Designing a minibinder against a DUF1877 domain-containing protein

The target is a DUF1877 domain-containing protein from Streptomycetaceae.

Target sequence: MSVDFFWRRVDGTVLDELSPTELRALVPGWSDDDFGPLYAAGAVLAVERNGYLMHVALMKAVGGAGPDLRAAQLPVFGGEERTAVEGDPDCDAEFGEMAVWVLRPDEVRTASAFLDAVGVDELVGTVDAVLAGEVASLGFATPWSEAWAGDLSADLRALKDYFAQAAAAGDAMVKVEAA

Starting binder: MSEREELEEELEEAEEEFEKALERYEKIAEIYEERLSSGKKISFKLRYFYRRSFLMLEYALLELIESYNKLYG

This is the structural model for those sequences.
Amino acid sequence: MSVDFFWRRVDGTVLDELSPTELRALVPGWSDDDFGPLYAAGAVLAVERNGYLMHVALMKAVGGAGPDLRAAQLPVFGGEERTAVEGDPDCDAEFGEMAVWVLRPDEVRTASAFLDAVGVDELVGTVDAVLAGEVASLGFATPWSEAWAGDLSADLRALKDYFAQAAAAGDAMVKVEAA
Amino acid sequence: MSEREELEEELEEAEEEFEKALERYEKIAEIYEERLSSGKKISFKLRYFYRRSFLMLEYALLELIESYNKLYG
């Protein structure tokens, strides 16, 4: 009962050269042999269950300016969709499992600047009631808690640090949702 | 191609992406509402992808607004 998110830093030329299937293959899952080495190298970020909640928190942090609102979406669900398989959510097959998004280097920089500015250390506390409502609405087996809020805050700090490293290197990004 | 022609193409692409996101949202919303109205259990995956489809529609709308403002603003 968890939807996990994975990010992989890539050279921007990769986005134009590779098919959606090839792009998805660049991003290891938890069980892949190369996950550990790529994570240790700072090439991959992974988040268990909290990706959706991070997106909600970032969206709620925005004060209403159009550029800030778009920027808030780039870290998780924003960006160009490059889905390899028709993952129509309304079919009888698995929903959205092959979803792939990409961010160009300028979008990575925009996302990084937003994450730097938003005050991620304080964010979860300011939107606590919204997050509790989202957890209840999705039907997670475990209720929202202070411990979960701490985990989410740690994930947001990791996301900020990861995007800052990618932006500094001039990298693009491939993002994968695993349900 | 001129700057205006490039912006017009961007707007057309954003319109197409918004229409696709809207269609996906409407399809899953219909399934969700049918299950709700008939008293059937709504799975975690259906709840998740229903909410995600709305968030993706929201993103596509913001991209469309940005493209529109680049051309006409």

All structures and binding outcomes described here are computed predictions, not measurements.

Mutant 1. The starting binder, our first baseline, receives R24Y and I31V in helix 1 and E58R in helix 2. R24 forms a salt bridge with target E81, while I31 and E58 have no stable contacts. Once these changes are introduced, the predicted interaction weakens greatly, and the mutant is dropped. It has no reliable placement on the target. Losing the salt bridge may contribute, but the three effects cannot be separated.

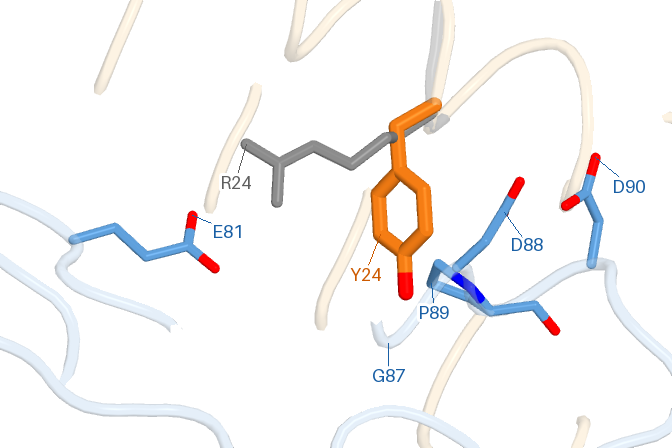
R24Y is overlaid on the earlier design's pose, with the old side chain gray, the new one orange, and target residues including E81, D88 and D90 blue. These views use one predicted model apiece and draw its polar contacts as dashes; only those that persist from model to model count as bonds in the text.

Mutant 2. E58K, L62Y and E66K all lie in helix 2, where E58 has no regular partner, L62 rests against target L69, and E66 pairs with target R70. With these in the sequence, predicted affinity is lower, so the baseline stands. Y62 still meets L69, K66 hydrogen-bonds to the backbone of target G66, and K58 stays free. The salt bridges from binder positions 63 and 66 to R70 disappear, a possible cost of making this stretch more positive.

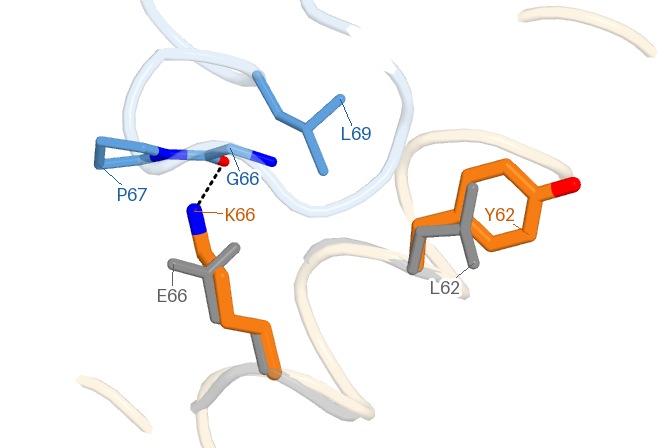
E66K and L62Y appear near target G66, P67 and L69, with the old binder overlaid on the new pose.

Mutant 3. R47L replaces a helix 2 arginine that lies against target L138. The binder carrying it roughly matches the baseline in predicted binding and is not adopted. Leucine touches L138 too, suggesting that this contact needs only the hydrocarbon part of a side chain.

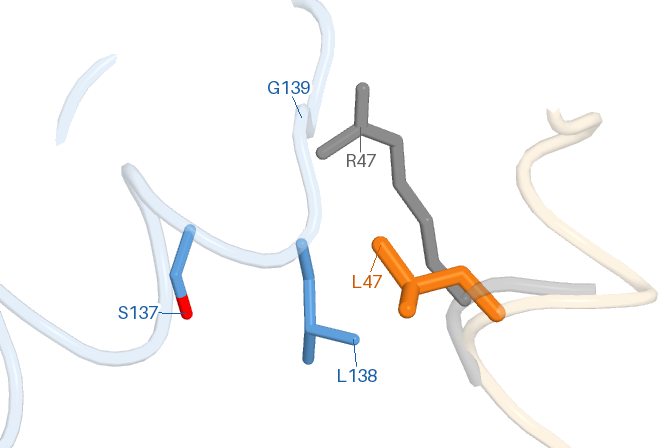
R47L is shown beside target S137, L138 and G139.

Mutant 4. Y48N replaces a helix 2 tyrosine that nestles among target V3, Y52, L138 and E177 and hydrogen-bonds to E177. The change is predicted to be strongly unfavorable, and Y48 stays. No dependable bound arrangement emerges. Asparagine is probably too short and polar to fill this largely hydrophobic site.

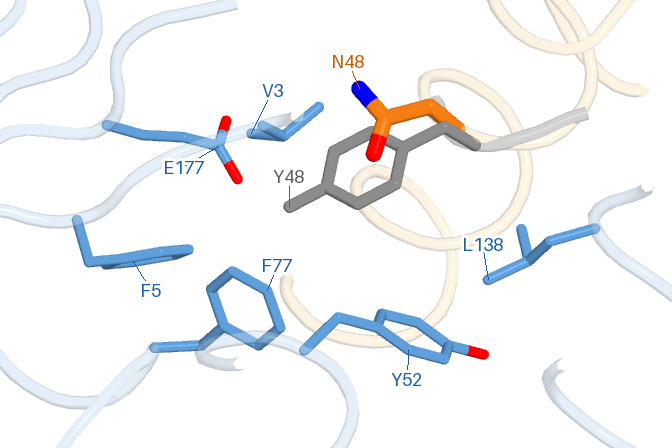
Y48N is overlaid on the earlier design's pose among target V3, Y52, L138 and E177.

Mutant 5. K45I removes the helix 2 lysine that pairs with target E97. If it is made, the binder is expected to bind about equally well, so K45 is retained. Isoleucine contacts target M1, and binder F44 reaches target S2, while binder F49 leaves target A179 and binder E63 loses its bridge to target R70. These gains and losses may cancel.

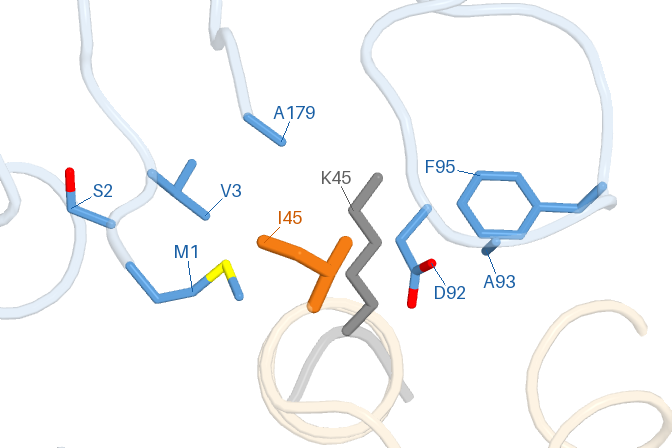
K45I is shown with target M1, S2, F95 and A179.

Mutant 6. Y48I puts a branched hydrocarbon in place of the tyrosine that contacts target V3, Y52, L138 and E177. Once it is introduced, the modelled interaction weakens sharply, and the change is discarded. The binder again cannot be placed with confidence. Hydrophobicity alone seems insufficient here.

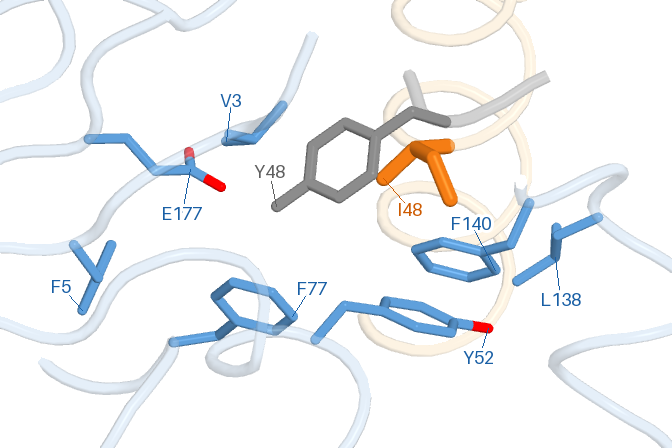
Y48I is shown among target V3, Y52, L138 and E177.

Mutant 7. E63Y replaces a helix 2 glutamate that lies against target R70 and forms a salt bridge with it. With this change in the sequence, predicted affinity is higher, and the mutant becomes the baseline. Y63 only grazes target L69, while binder Y59 gains contact with that leucine. Better nonpolar packing nearby may help, but the contacts do not fully explain the gain.

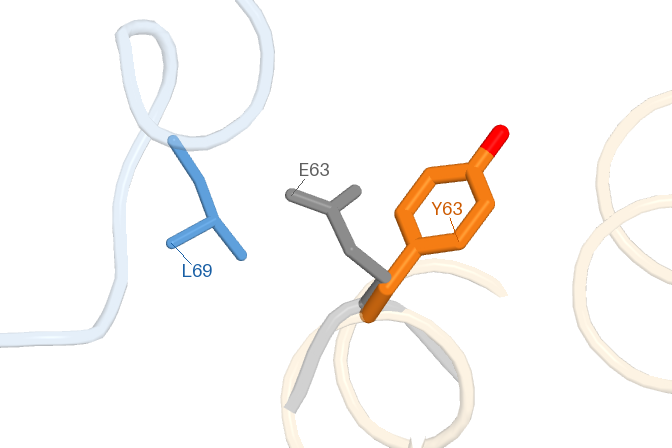
E63Y appears near target L69, with the old binder overlaid on the new pose.

Mutant 8. E13K reverses the charge of a helix 1 residue with no lasting target contact. This binder performs about like the baseline in predicted binding, and E13 stays. K13 finds no partner either, which probably explains the indifference, although binder Y63 now leans on target R70.

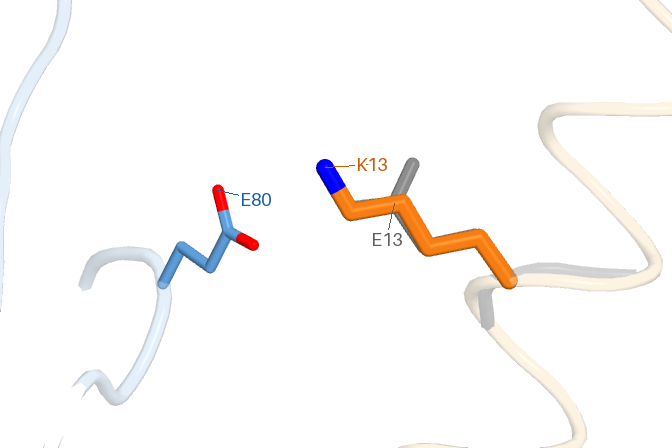
E13K appears with target E80, with the old binder overlaid on the new pose.

Mutant 9. R52E reverses a charge in helix 2, where R52 contacts target F77 and forms a salt bridge with target E177. The prediction is unfavorable, so R52 is kept. Binder E52 touches target Y52 and F77 but puts a negative charge near E177, and binder Y48 loses its hold on E177, including the hydrogen bond. Repulsion likely disturbs this site, and new bridges from binder E13 and E17 to target R70 do not make up for it.

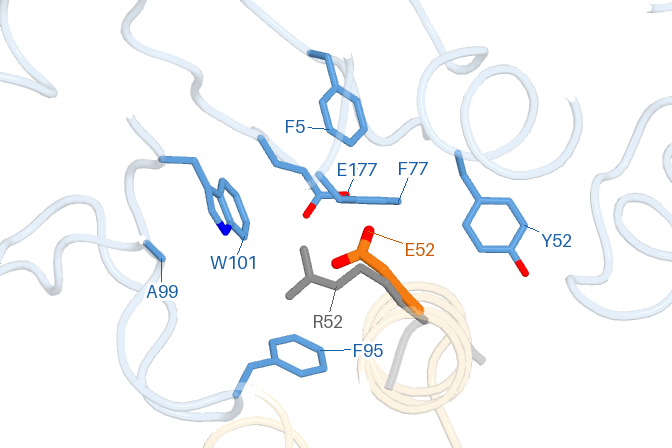
R52E is shown with target Y52, F77, W101 and E177.

Mutant 10. R51K alters a helix 2 arginine that pairs with target E134 and lies along target S137 and L138. If it is made, the binder is predicted to bind about as well as before, and the baseline is unchanged. Lysine preserves these contacts and hydrogen-bonds to S137, so either long, positive side chain appears to serve.

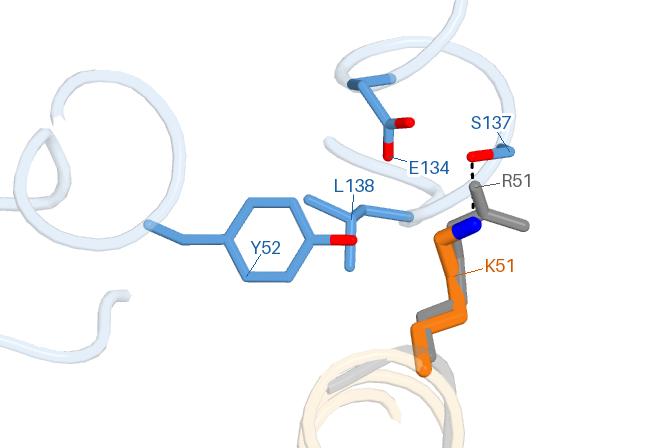
R51K is shown with target Y52, E134, S137 and L138.

Mutant 11. K27R in helix 1 accompanies L55F and Y59V in helix 2. K27 has no stable contact, L55 touches target Y52, and Y59 touches target L69 and Q73. Once they are introduced, the predicted interaction strengthens, and all three enter the baseline. Binder F55 spreads across target Y52, H55, V56 and M59, binder V59 meets target M59 and Q73, and R27 hydrogen-bonds to the backbone of target E94. Among other shifts, binder E13 and E17 pair with target R70, and binder K45 trades target E97 for F95. Fuller coverage of a hydrophobic patch by the phenyl ring is a plausible reason, though no change is tested alone.

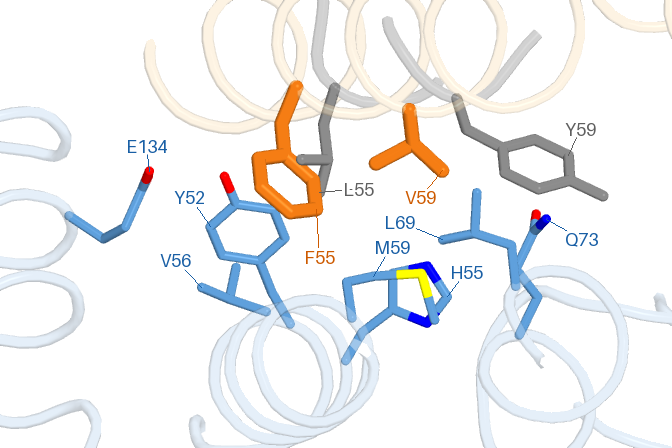
L55F and Y59V are shown against target Y52, H55, V56, M59, L69 and Q73.

Mutant 12. E66Y lies toward the end of helix 2, where the glutamate now rests on target G66. With it in the sequence, computed affinity is higher, and the change is carried forward. Binder Y66 covers target A65, G66 and P67, and binder L62 gains contact with target G64. A loop of small residues and proline offers an accessible, uncharged surface that probably suits a flat ring better than a carboxylate.

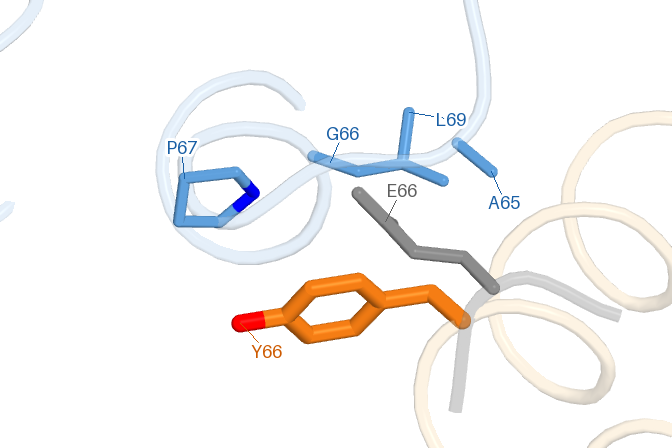
E66Y is shown beside target A65, G66, P67 and L69.

Mutant 13. F55Y adds a hydroxyl to the binder ring that covers target Y52, H55, V56 and M59. This binder underperforms the baseline in predicted binding, so F55 remains. The tyrosine keeps Y52 and hydrogen-bonds to target E134, but leaves H55, V56 and M59. Satisfying the hydroxyl seems to draw the ring away from packing that is worth more than the new bond.

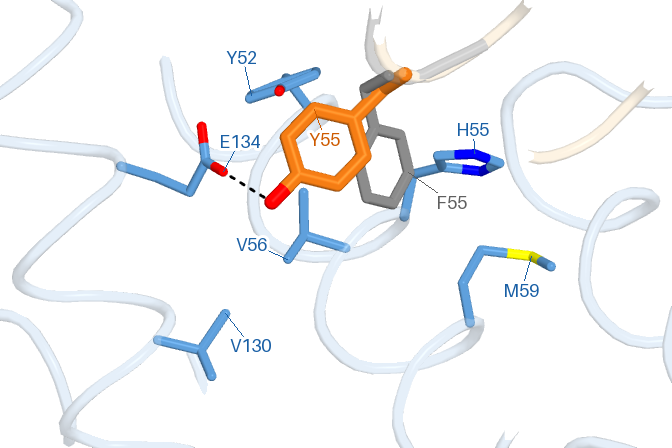
F55Y is shown with target Y52, H55, V56, M59 and E134.

Mutant 14. Y48L substitutes leucine for the tyrosine that sits against target V3, Y52 and L138 and hydrogen-bonds to target E177. Its predicted effect is strongly unfavorable, and it is rejected. Leucine keeps V3, Y52 and L138 but does not reach E177. Binder F49 and L62 also lose contacts, while binder R35 pairs with target E94 and binder V59 meets target L69. Taken with asparagine and isoleucine, this suggests that the site needs tyrosine's ring, its far-reaching hydroxyl, or both.

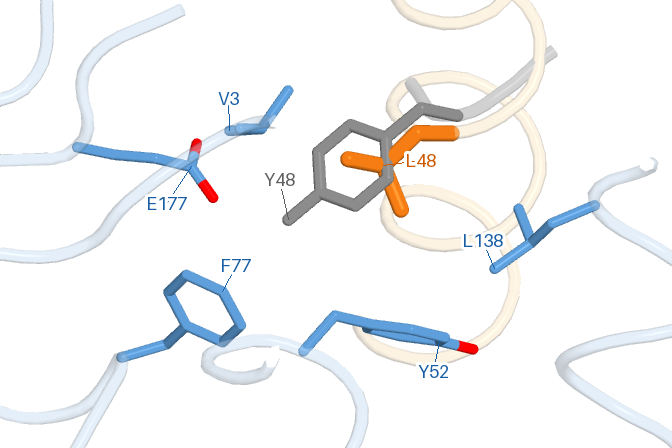
Y48L is shown among target V3, Y52, F77, L138 and E177.

Mutant 15. R35M replaces a helix 1 arginine that has no persistent target contact in the baseline. If it is made, the binder is expected to bind about equally well, and the change is not kept. Methionine makes no stable contact either, so this position probably contributes little.

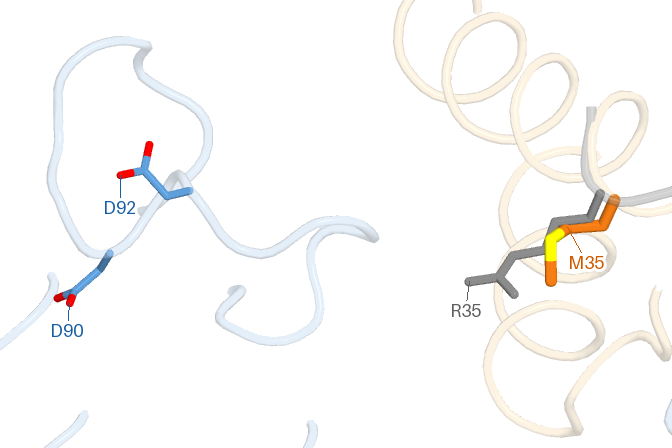
R35M is shown with target D90 and D92.

The best design is mutant 12, which carries K27R, L55F, Y59V, E63Y and E66Y. It is predicted to bind far better than the starting binder, with a confidently modelled interface.

Final binder: MSEREELEEELEEAEEEFEKALERYERIAEIYEERLSSGKKISFKLRYFYRRSFFMLEVALLYLIYSYNKLYG

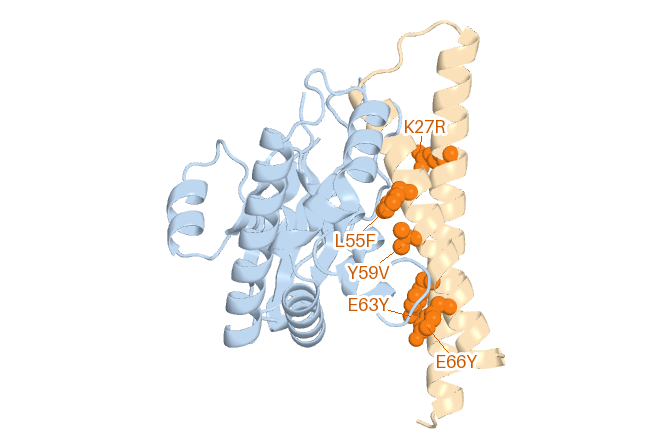
The whole final complex shows the target in pale blue and the binder in pale orange, with side chains that differ from the start as orange spheres.

The predictions favor a binder that engages this target mainly through helix 2. Y48 is the most sensitive position tested, combining hydrophobic packing with a hydrogen bond to target E177. Nearby, the predictions favor positive side chains facing the target's acids: arginine at binder position 52 for E177, and arginine or lysine at 51 for E134.

Farther along, they favor F55 on the target patch of Y52, H55, V56 and M59, with V59 beside it, although that gain comes jointly with K27R. Tyrosine is preferred to glutamate at binder position 63, near target L69 and R70, and at 66, over the target loop from A65 to P67. Helix 1 adds modelled salt bridges from E13 and E17 to target R70 and from R24 to target E81, whose individual value is not established.

The predictions argue against asparagine, isoleucine or leucine at binder position 48, a negative charge at 52, and a ring hydroxyl at 55. They also disfavor R24Y with I31V and E58R, and E58K with L62Y and E66K, as combinations. Binder positions 35, 45 and 47 tolerate the hydrophobic replacements tried, with no predicted gain.